A binder for this site on the glycerol dehydratase reactivation factor from Propionibacteriaceae faces a mixed chemical problem. Leucine, valine, proline and tyrosine side chains offer nonpolar surface to cover, but they lie among acidic and amide groups that need either water or a polar partner.

Target sequence: MRIPPAESPTIELFAATGLDERQLSAVLLGVEEEGVPCVVSHREELNPLVLAKSAATSSRLGVGIGMSLDYAVVTLDKLPEARPYIVVQSTSAEAARLLGSNAARIVKRIPLRGFTERNQ

Starting nanobody: QVQLQESGGGLVQAGGSLRLSCAASGSISRIYFMDWDRQAPGKQRELVATISSGGKALYADSVKGRFTISRDNAKNTVYLQMNSLKPEDTAVYYCNAFVEDRGGDNGQYWGQGTQVTVSS

In silico complex, binder last:
């Protein structure tokens, strides 16, 4: 017997407890704008690298976002924990939103937006 | 190529205080965040506190209100002020950092650890 998935596969976002909700909302807006579903879970883990890798491993799309401190990290299931794909200090809503957009663009296999001009 | 050096451990009576320091040196372009972890004999290593280069700090529930993490970015140094110490805080305390080196590579580095012993 095969149980169908509830919805389409999702990007997983693992957020540390106590994360700034404005930064979280900005990342989610960026993902939503690209049309890829994303599910948020809160964890006791505080290390953004561990969060991102765990999220990527849990994602059927193989893309995870970890958020802790003032960092957002995008990684892939196949990448080592200590060497994530994108690391952004989410000090502005615009940087956070751009990271979310690019997580979705990885899934869609389309070019990433210009992080260098907005990332730092 | 990056080195972390902890100091400040020692023996202290319950209710007392200690201040740990960890200095990062070597081929560093920037430090994203630094953590303090601890490991008691026969137990798993656990994250105690983390701080970003921007000064955002998070703590494990077991130390909230008693421990304070702080940083001096000019010295690439992080501190852990430990107040109201309990015998269960006895452990080797490890510093670690997520760093971009001067070659542009990201990596996580660990110190050798410093022993904290809290007697009743």
């Amino acid at each position: 017997m095969r149980i169908p998935p509830a919805e389409s596969p999702t990007i997983e976002l693992f957020a540390a407890t106590g994360l700034d909700e404005r930064q979280l909302s900005a990342v989610l807006l960026g993902v939503e704008e690209e049309g890829v579903p994303c599910v948020v879970s809160h964890r006791e883990e505080l290390n953004p690298l561990v969060l991102a890798k765990s999220a990527a491993t849990s994602s059927r799309l193989g893309v995870g976002i970890g958020m802790s401190l003032d960092y957002a990290v995008v990684t892939l299931d196949k990448l080592p924990e200590a060497r994530p794909y994108i690391v952004v200090q989410s000090t502005s809503a615009e940087a956070a939103r751009l990271l979310g957009s690019n997580a979705a663009r990885i899934v869609k296999r389309i070019p990433l937006r210009g992080f260098t001009e907005r990332n730092q | 190529q990056v080195q972390l050096q902890e100091s400040g451990g020692g023996l202290v009576q319950a209710g007392g205080s200690l201040r740990l320091s960890c200095a990062a040196s070597g081929s560093i372009s920037r430090i994203y965040f630094m953590d303090w972890d601890r490991q008691a004999p026969g137990k798993q290593r656990e994250l105690v506190a983390t701080i970003s280069s921007g000064g955002k700090a998070l703590y494990a529930d077991s130390v909230k209100g008693r421990f304070t993490i702080s940083r001096d970015n000019a010295k690439n140094t992080v501190y852990l002020q430990m107040n109201s110490l309990k015998p269960e805080d006895t452990a080797v305390y490890y510093c670690n950092a997520f760093v971009e080196d001067r070659g542009g590579d990201n990596g996580q580095y660990w110190g050798q650890g410093t022993q904290v012993t809290v007697s009743s």

All structures and effects on binding described here are a computational model's plausible estimates, and none was measured. Residues are numbered sequentially along each chain, with no antibody numbering scheme.

In the starting design, the binder's F33 in CDR1 lay against target N47, P48, L49 and L69, while its Y32 covered target Y71 and V87. CDR2 gathered around target L69, D70 and Y71, and the binder's F98 in CDR3 rested on target L49, P84 and V87. This was the first working design, and each round's edits were made on, and compared with, the working design of the time.

Round 1 tried I51W+K56H, and predicted affinity fell sharply. In CDR2, I51 had only grazed target L69, while K56 lay against L69 and D70. The variant could not be placed reliably, so its contacts are unknown. Tryptophan may have crowded the loop, or histidine may have lacked lysine's reach and charge.

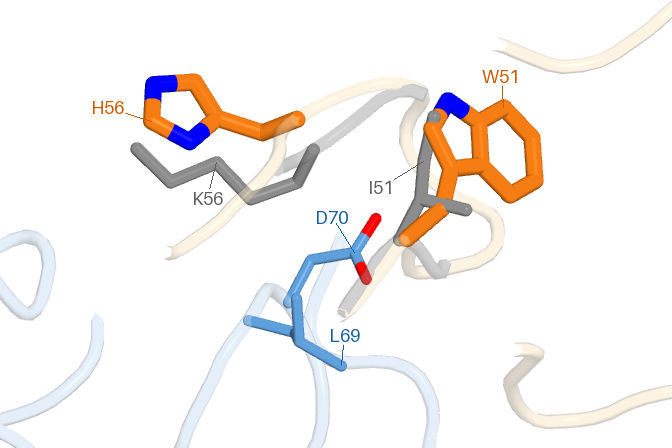
I51W+K56H is overlaid on the earlier pose near target L69 and D70, with old side chains gray, new ones orange and target residues blue. These views use one predicted model apiece and draw its polar contacts as dashes; the description keeps to bonds found in a majority of the models.

In round 2, K56V+Q108E was predicted to be severely damaging, with no dependable binding geometry. Valine removed a positive charge beside target D70. Q108, in CDR3, had brushed target N47 and A82, and glutamate there may have been unwelcome near an acidic surface.

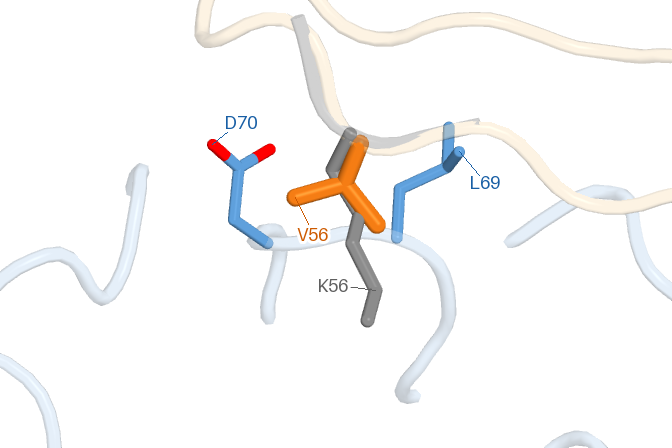
K56V is overlaid on the earlier pose beside target L69 and D70.

K56I+R102P, in round 3, had a strongly negative predicted effect and also left the pose uncertain. R102 had no consistent target contact, which casts suspicion on the loss of K56, although proline could have reshaped CDR3.

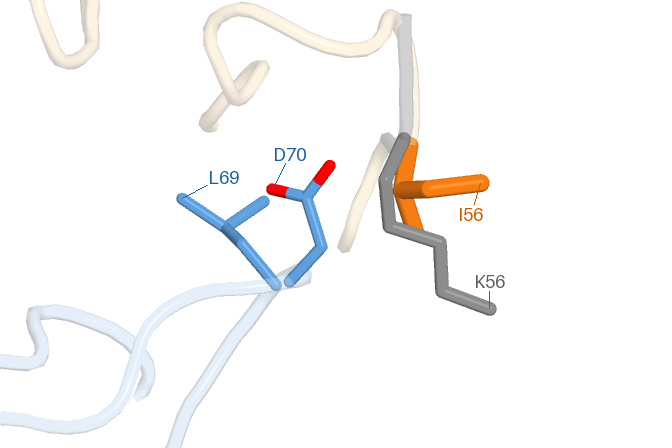
K56I is superimposed on the earlier pose next to target L69 and D70.

Round 4 introduced R30N+I31F into CDR1, and predicted affinity fell. Position 30 had no lasting contact before or after, and F31 only skimmed target Y71, as I31 had. The contacts do not explain the loss.

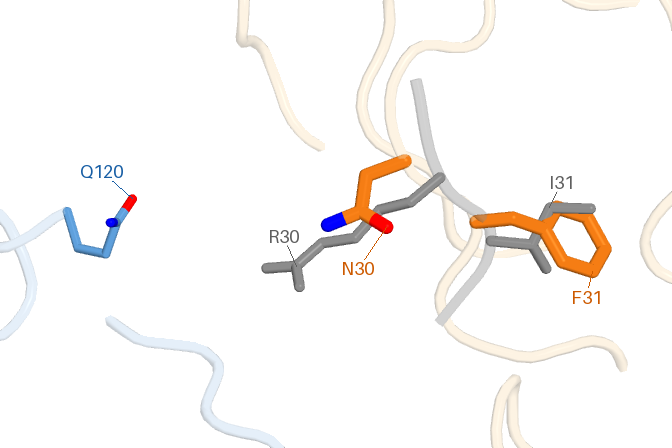
R30N+I31F is shown with target Q120.

For T50W+Y59F in round 5, the predicted effect was heavily negative. In CDR2, T50 had sat against target L69, and Y59 had lightly touched target L46. No trustworthy pose emerged, perhaps because tryptophan was too large for the space threonine had filled.

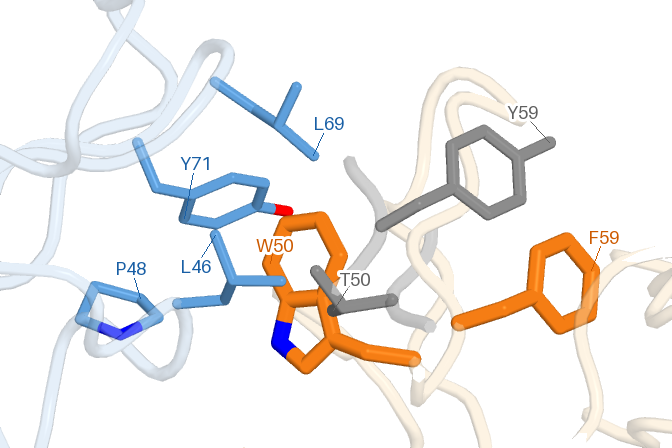
T50W+Y59F is shown with target L46, P48, L69 and Y71.

The CDR3 pair F98W+N106D, in round 6, was predicted to be damaging. F98 had nestled against target L49, P84 and V87, whereas W98 made only glancing contact with N47, L49 and E81. D106 lost the asparagine's faint contacts with target A82, R83 and V87, and the binder's Y32 gained packing against L49. The larger ring seemingly fitted the nonpolar patch less well, though it was not tested alone.

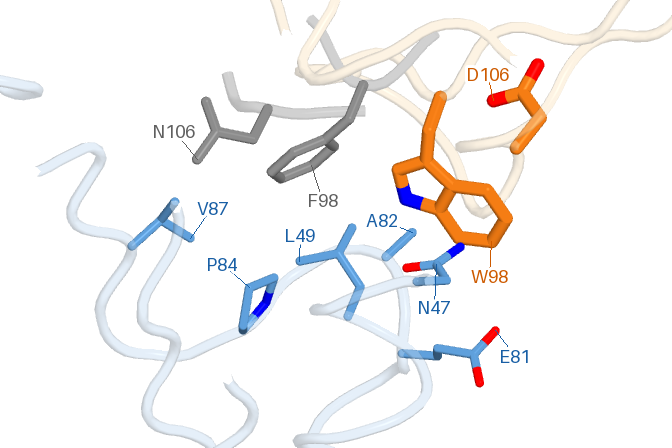
F98W+N106D is shown among target N47, L49, E81, A82, P84 and V87.

With K56Y+Y59L in round 7, predicted affinity dropped steeply and the model found no convincing pose. Y59 had been marginal at target L46. Tyrosine at 56, like the earlier replacements, could not supply a flexible, positively charged chain beside target L69 and D70. The starting sequence remained the working design.

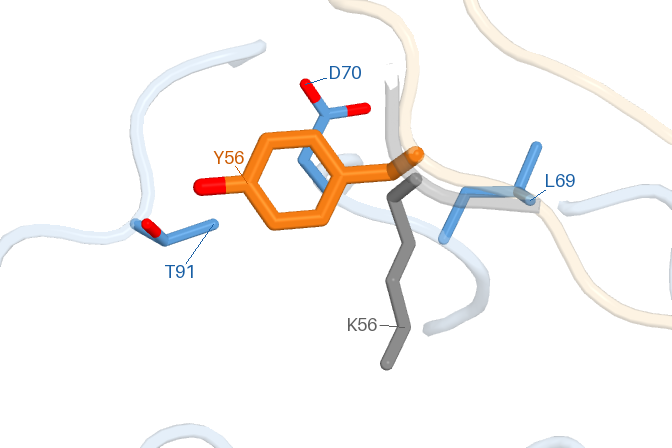
K56Y is shown with target L69, D70 and T91.

Round 8 tested Y32F+Q108R, which was predicted to be advantageous. F32 kept the tyrosine's backbone hydrogen bond to target Y71 and its packing against Y71 and V87, so the hydroxyl appeared dispensable. Where Q108 had brushed target N47 and A82, R108 formed a salt bridge with target E81. That charge pair is a plausible source of the gain, but neither edit was isolated. Both entered the working design.

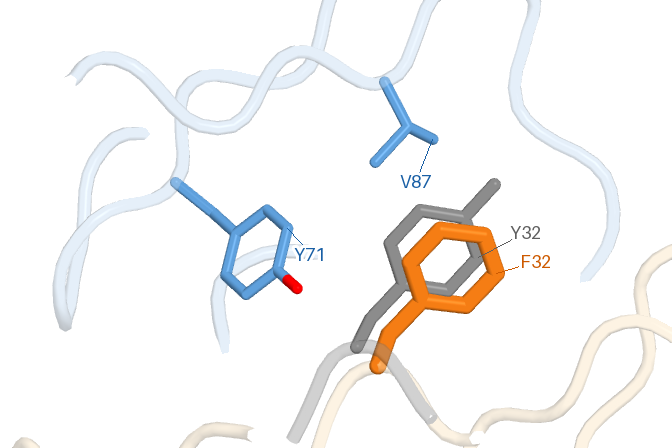
Y32F is shown against target Y71 and V87.

In round 9, E100R+N106D raised predicted affinity. Position 100 in CDR3 had no persistent target contact as either residue, and D106 skimmed target A82 and R83 as N106 had. Elsewhere, the binder's R30 gained a hydrogen bond to target Q89, and its F33 lost contact with target N47. The edited residues' contacts do not explain the gain, which might reflect a change in loop shape or charge distribution. N106D had also appeared in round 6, so it was evidently not harmful in every setting. Both edits were carried forward.

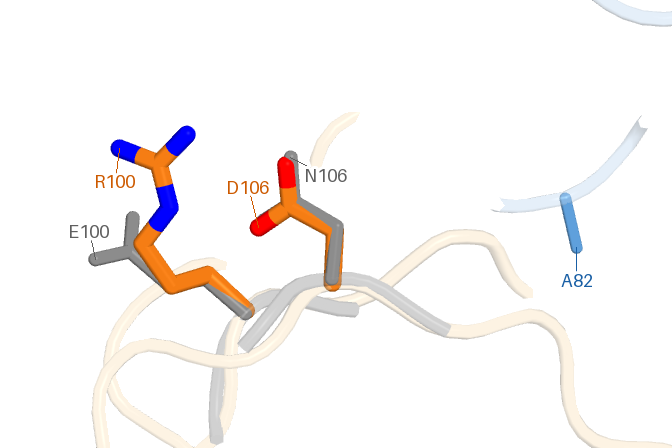
E100R+N106D is shown near target A82.

Round 10 made S52R+G54A in CDR2, a pair predicted to be highly damaging. S52 had fitted against target L69 and Y71 while hydrogen bonding to D70, and G54 had grazed D70 and Q89. The variant had no reliable pose. Arginine might seem a natural partner for D70, but there may have been no room for it, and alanine may have strained the turn.

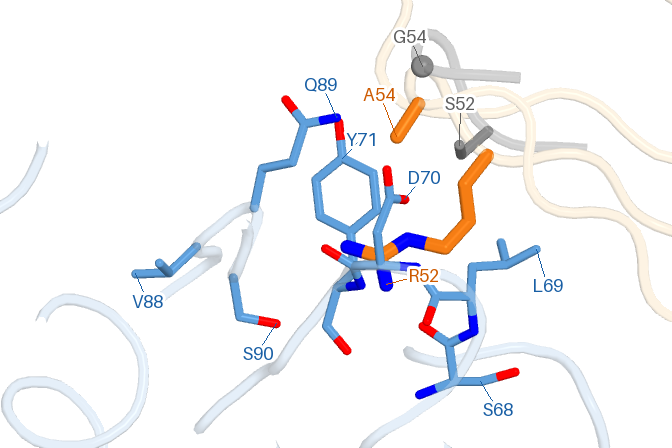
S52R+G54A is overlaid on the earlier pose beside target S68, L69, D70, Y71 and Q89.

Predicted affinity fell a long way with F33L+K56I in round 11, and the binder's placement became uncertain. In the working design, F33 spanned target P48, L49, L69 and Y71, and K56 leaned on L69. Leucine kept the nonpolar character but lacked the broad aromatic face. K56I had already been part of a poor variant, so the blame cannot be divided.

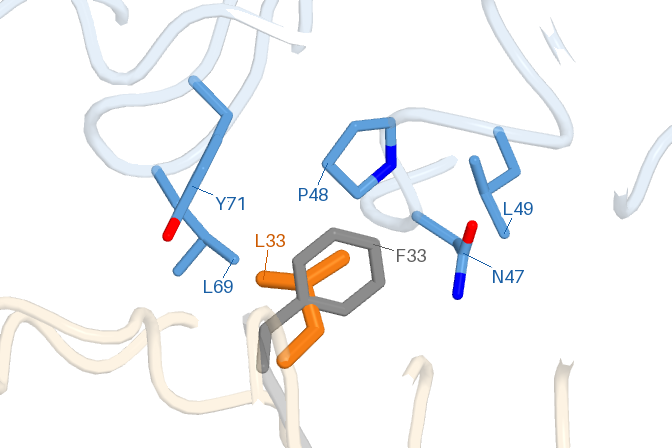
F33L is superimposed on the earlier pose among target N47, P48, L49, L69 and Y71.

S53Y+F98V, in round 12, had a large negative predicted effect, without a credible pose. S53 in CDR2 had hydrogen bonded to target Y71, and a bulky tyrosine was unlikely to preserve that geometry. Valine was probably too short to cover target L49, P84 and V87 as F98 had.

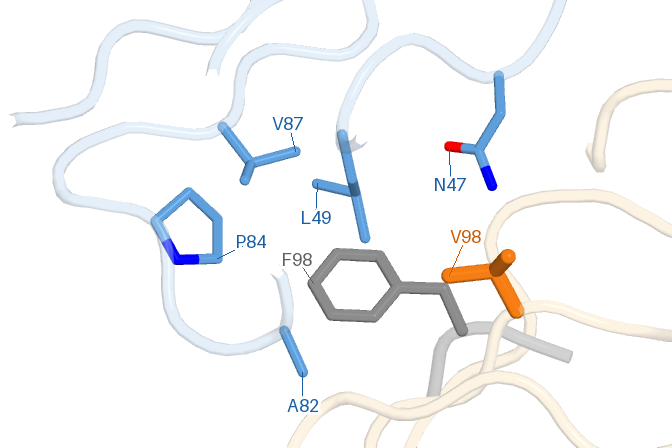
F98V is shown with target N47, L49, A82, P84 and V87.

Round 13 combined F32L+S52N, and predicted affinity declined steeply. With the pose unresolved, only the old contacts offer clues. Leucine could still make a backbone hydrogen bond, but had no ring to lay against target Y71 and V87. Asparagine, though polar, may have been too large for the serine's niche beside target D70.

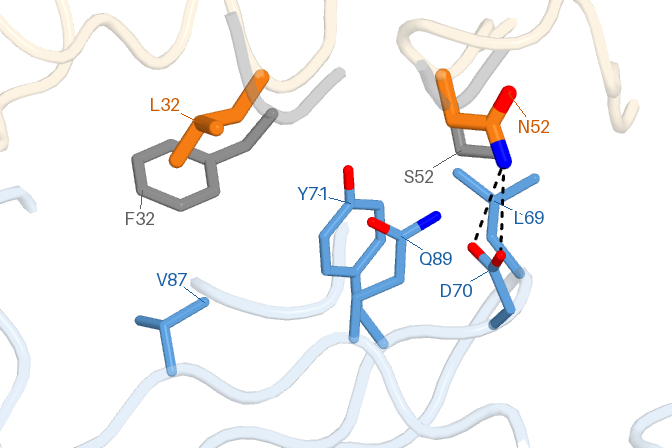
F32L+S52N is shown with target L69, D70, Y71, V87 and Q89.

In round 14, G54F+F98S was predicted to be very damaging and gave no settled placement. Phenylalanine added bulk where glycine had passed close to target D70 and Q89. Serine replaced the ring covering target L49, P84 and V87 with a small polar group, presumably leaving that patch exposed.

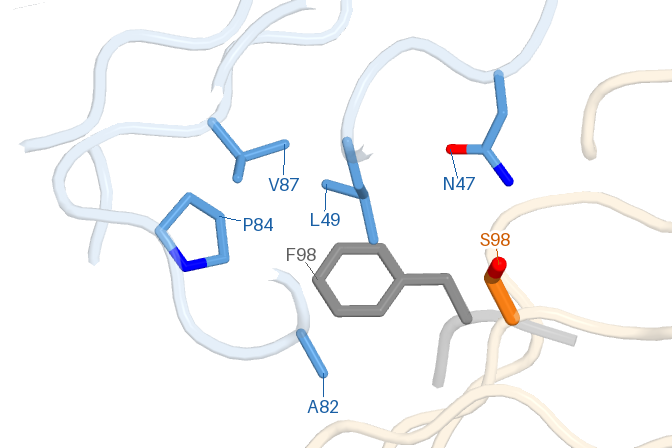
F98S is shown near target N47, L49, A82, P84 and V87.

The predicted effect of F33W+S52R in round 15 was strongly negative, and no pose could be trusted. Both edits enlarged residues that had been in contact with target L69 and Y71, so crowding is a reasonable inference. The serine's hydroxyl, which had bonded to target D70, was also gone.

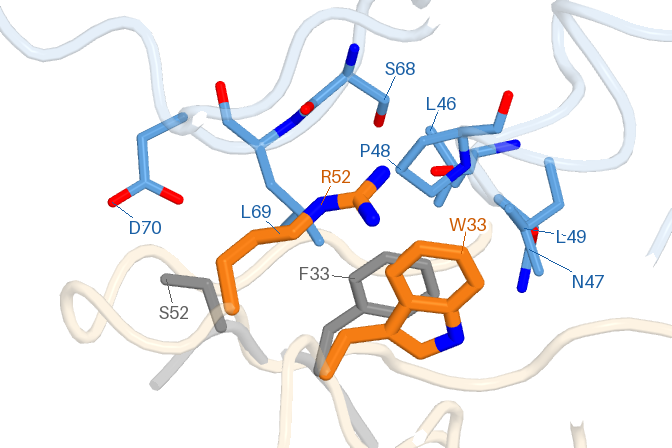
F33W+S52R is overlaid on the earlier pose, with target L46 through L49 and S68 through D70.

Round 16 tried R30S+F33I, and predicted affinity fell greatly. S30 lost the hydrogen bonds that R30 had made in the working design to target Y71 and Q89. I33 still touched target P48 and Y71 but no longer packed against L49 or L69. The binder's F32 picked up L49 and its S53 made a backbone hydrogen bond to Y71, while its F98 left P84 and V87 for N47. The interface seems to have rearranged without making up for what it had lost.

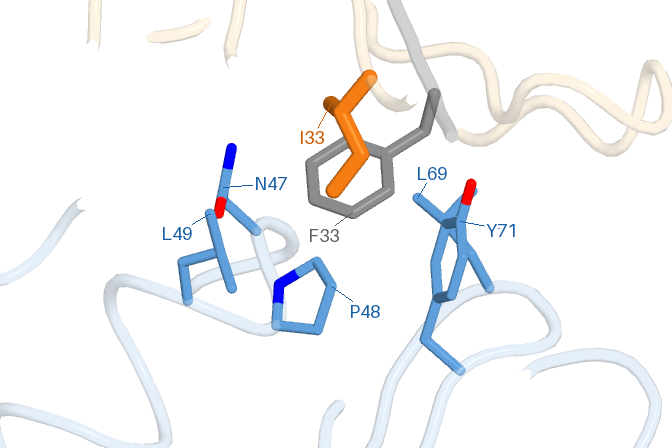
F33I is shown among target N47, P48, L49, L69 and Y71.

The best design overall was the working design from round 9, carrying Y32F+E100R+N106D+Q108R. Its predicted affinity was far above that of the start, and its interface was modelled with confidence.

Final nanobody: QVQLQESGGGLVQAGGSLRLSCAASGSISRIFFMDWDRQAPGKQRELVATISSGGKALYADSVKGRFTISRDNAKNTVYLQMNSLKPEDTAVYYCNAFVRDRGGDDGRYWGQGTQVTVSS

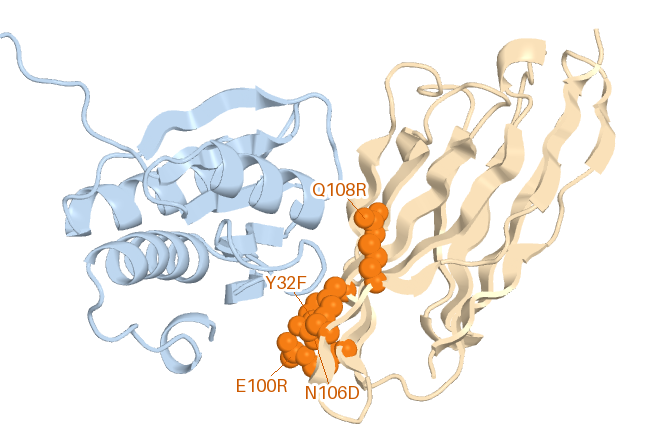
The whole final complex is shown with the target pale blue, the binder pale orange and side chains that differ from the start as orange spheres.

For this target, the predictions favor an aromatic core: binder F32 against target Y71 and V87, where tyrosine also fitted, F33 across P48, L49, L69 and Y71, and F98 over L49, P84 and V87. In CDR2 they favor small residues, with T50 against target L69, S52 and S53 hydrogen bonding to D70 and Y71, and glycine at 54, alongside the long, charged K56 on L69. At the rim they favor arginines, with R108 pairing with target E81 and R30 bonding to Y71 and Q89. The binder's D35 bond to target N47, its L47 and L58 packing against target L46, and the potentially repulsive approach of its D61 to target E44 were never tested.

The predictions argue against enlarging the small CDR2 residues, replacing K56, putting nonaromatic residues at 32, 33 or 98, or using tryptophan at 33 or 98. Because every edit came with a partner, these preferences are inferences from patterns across the rounds.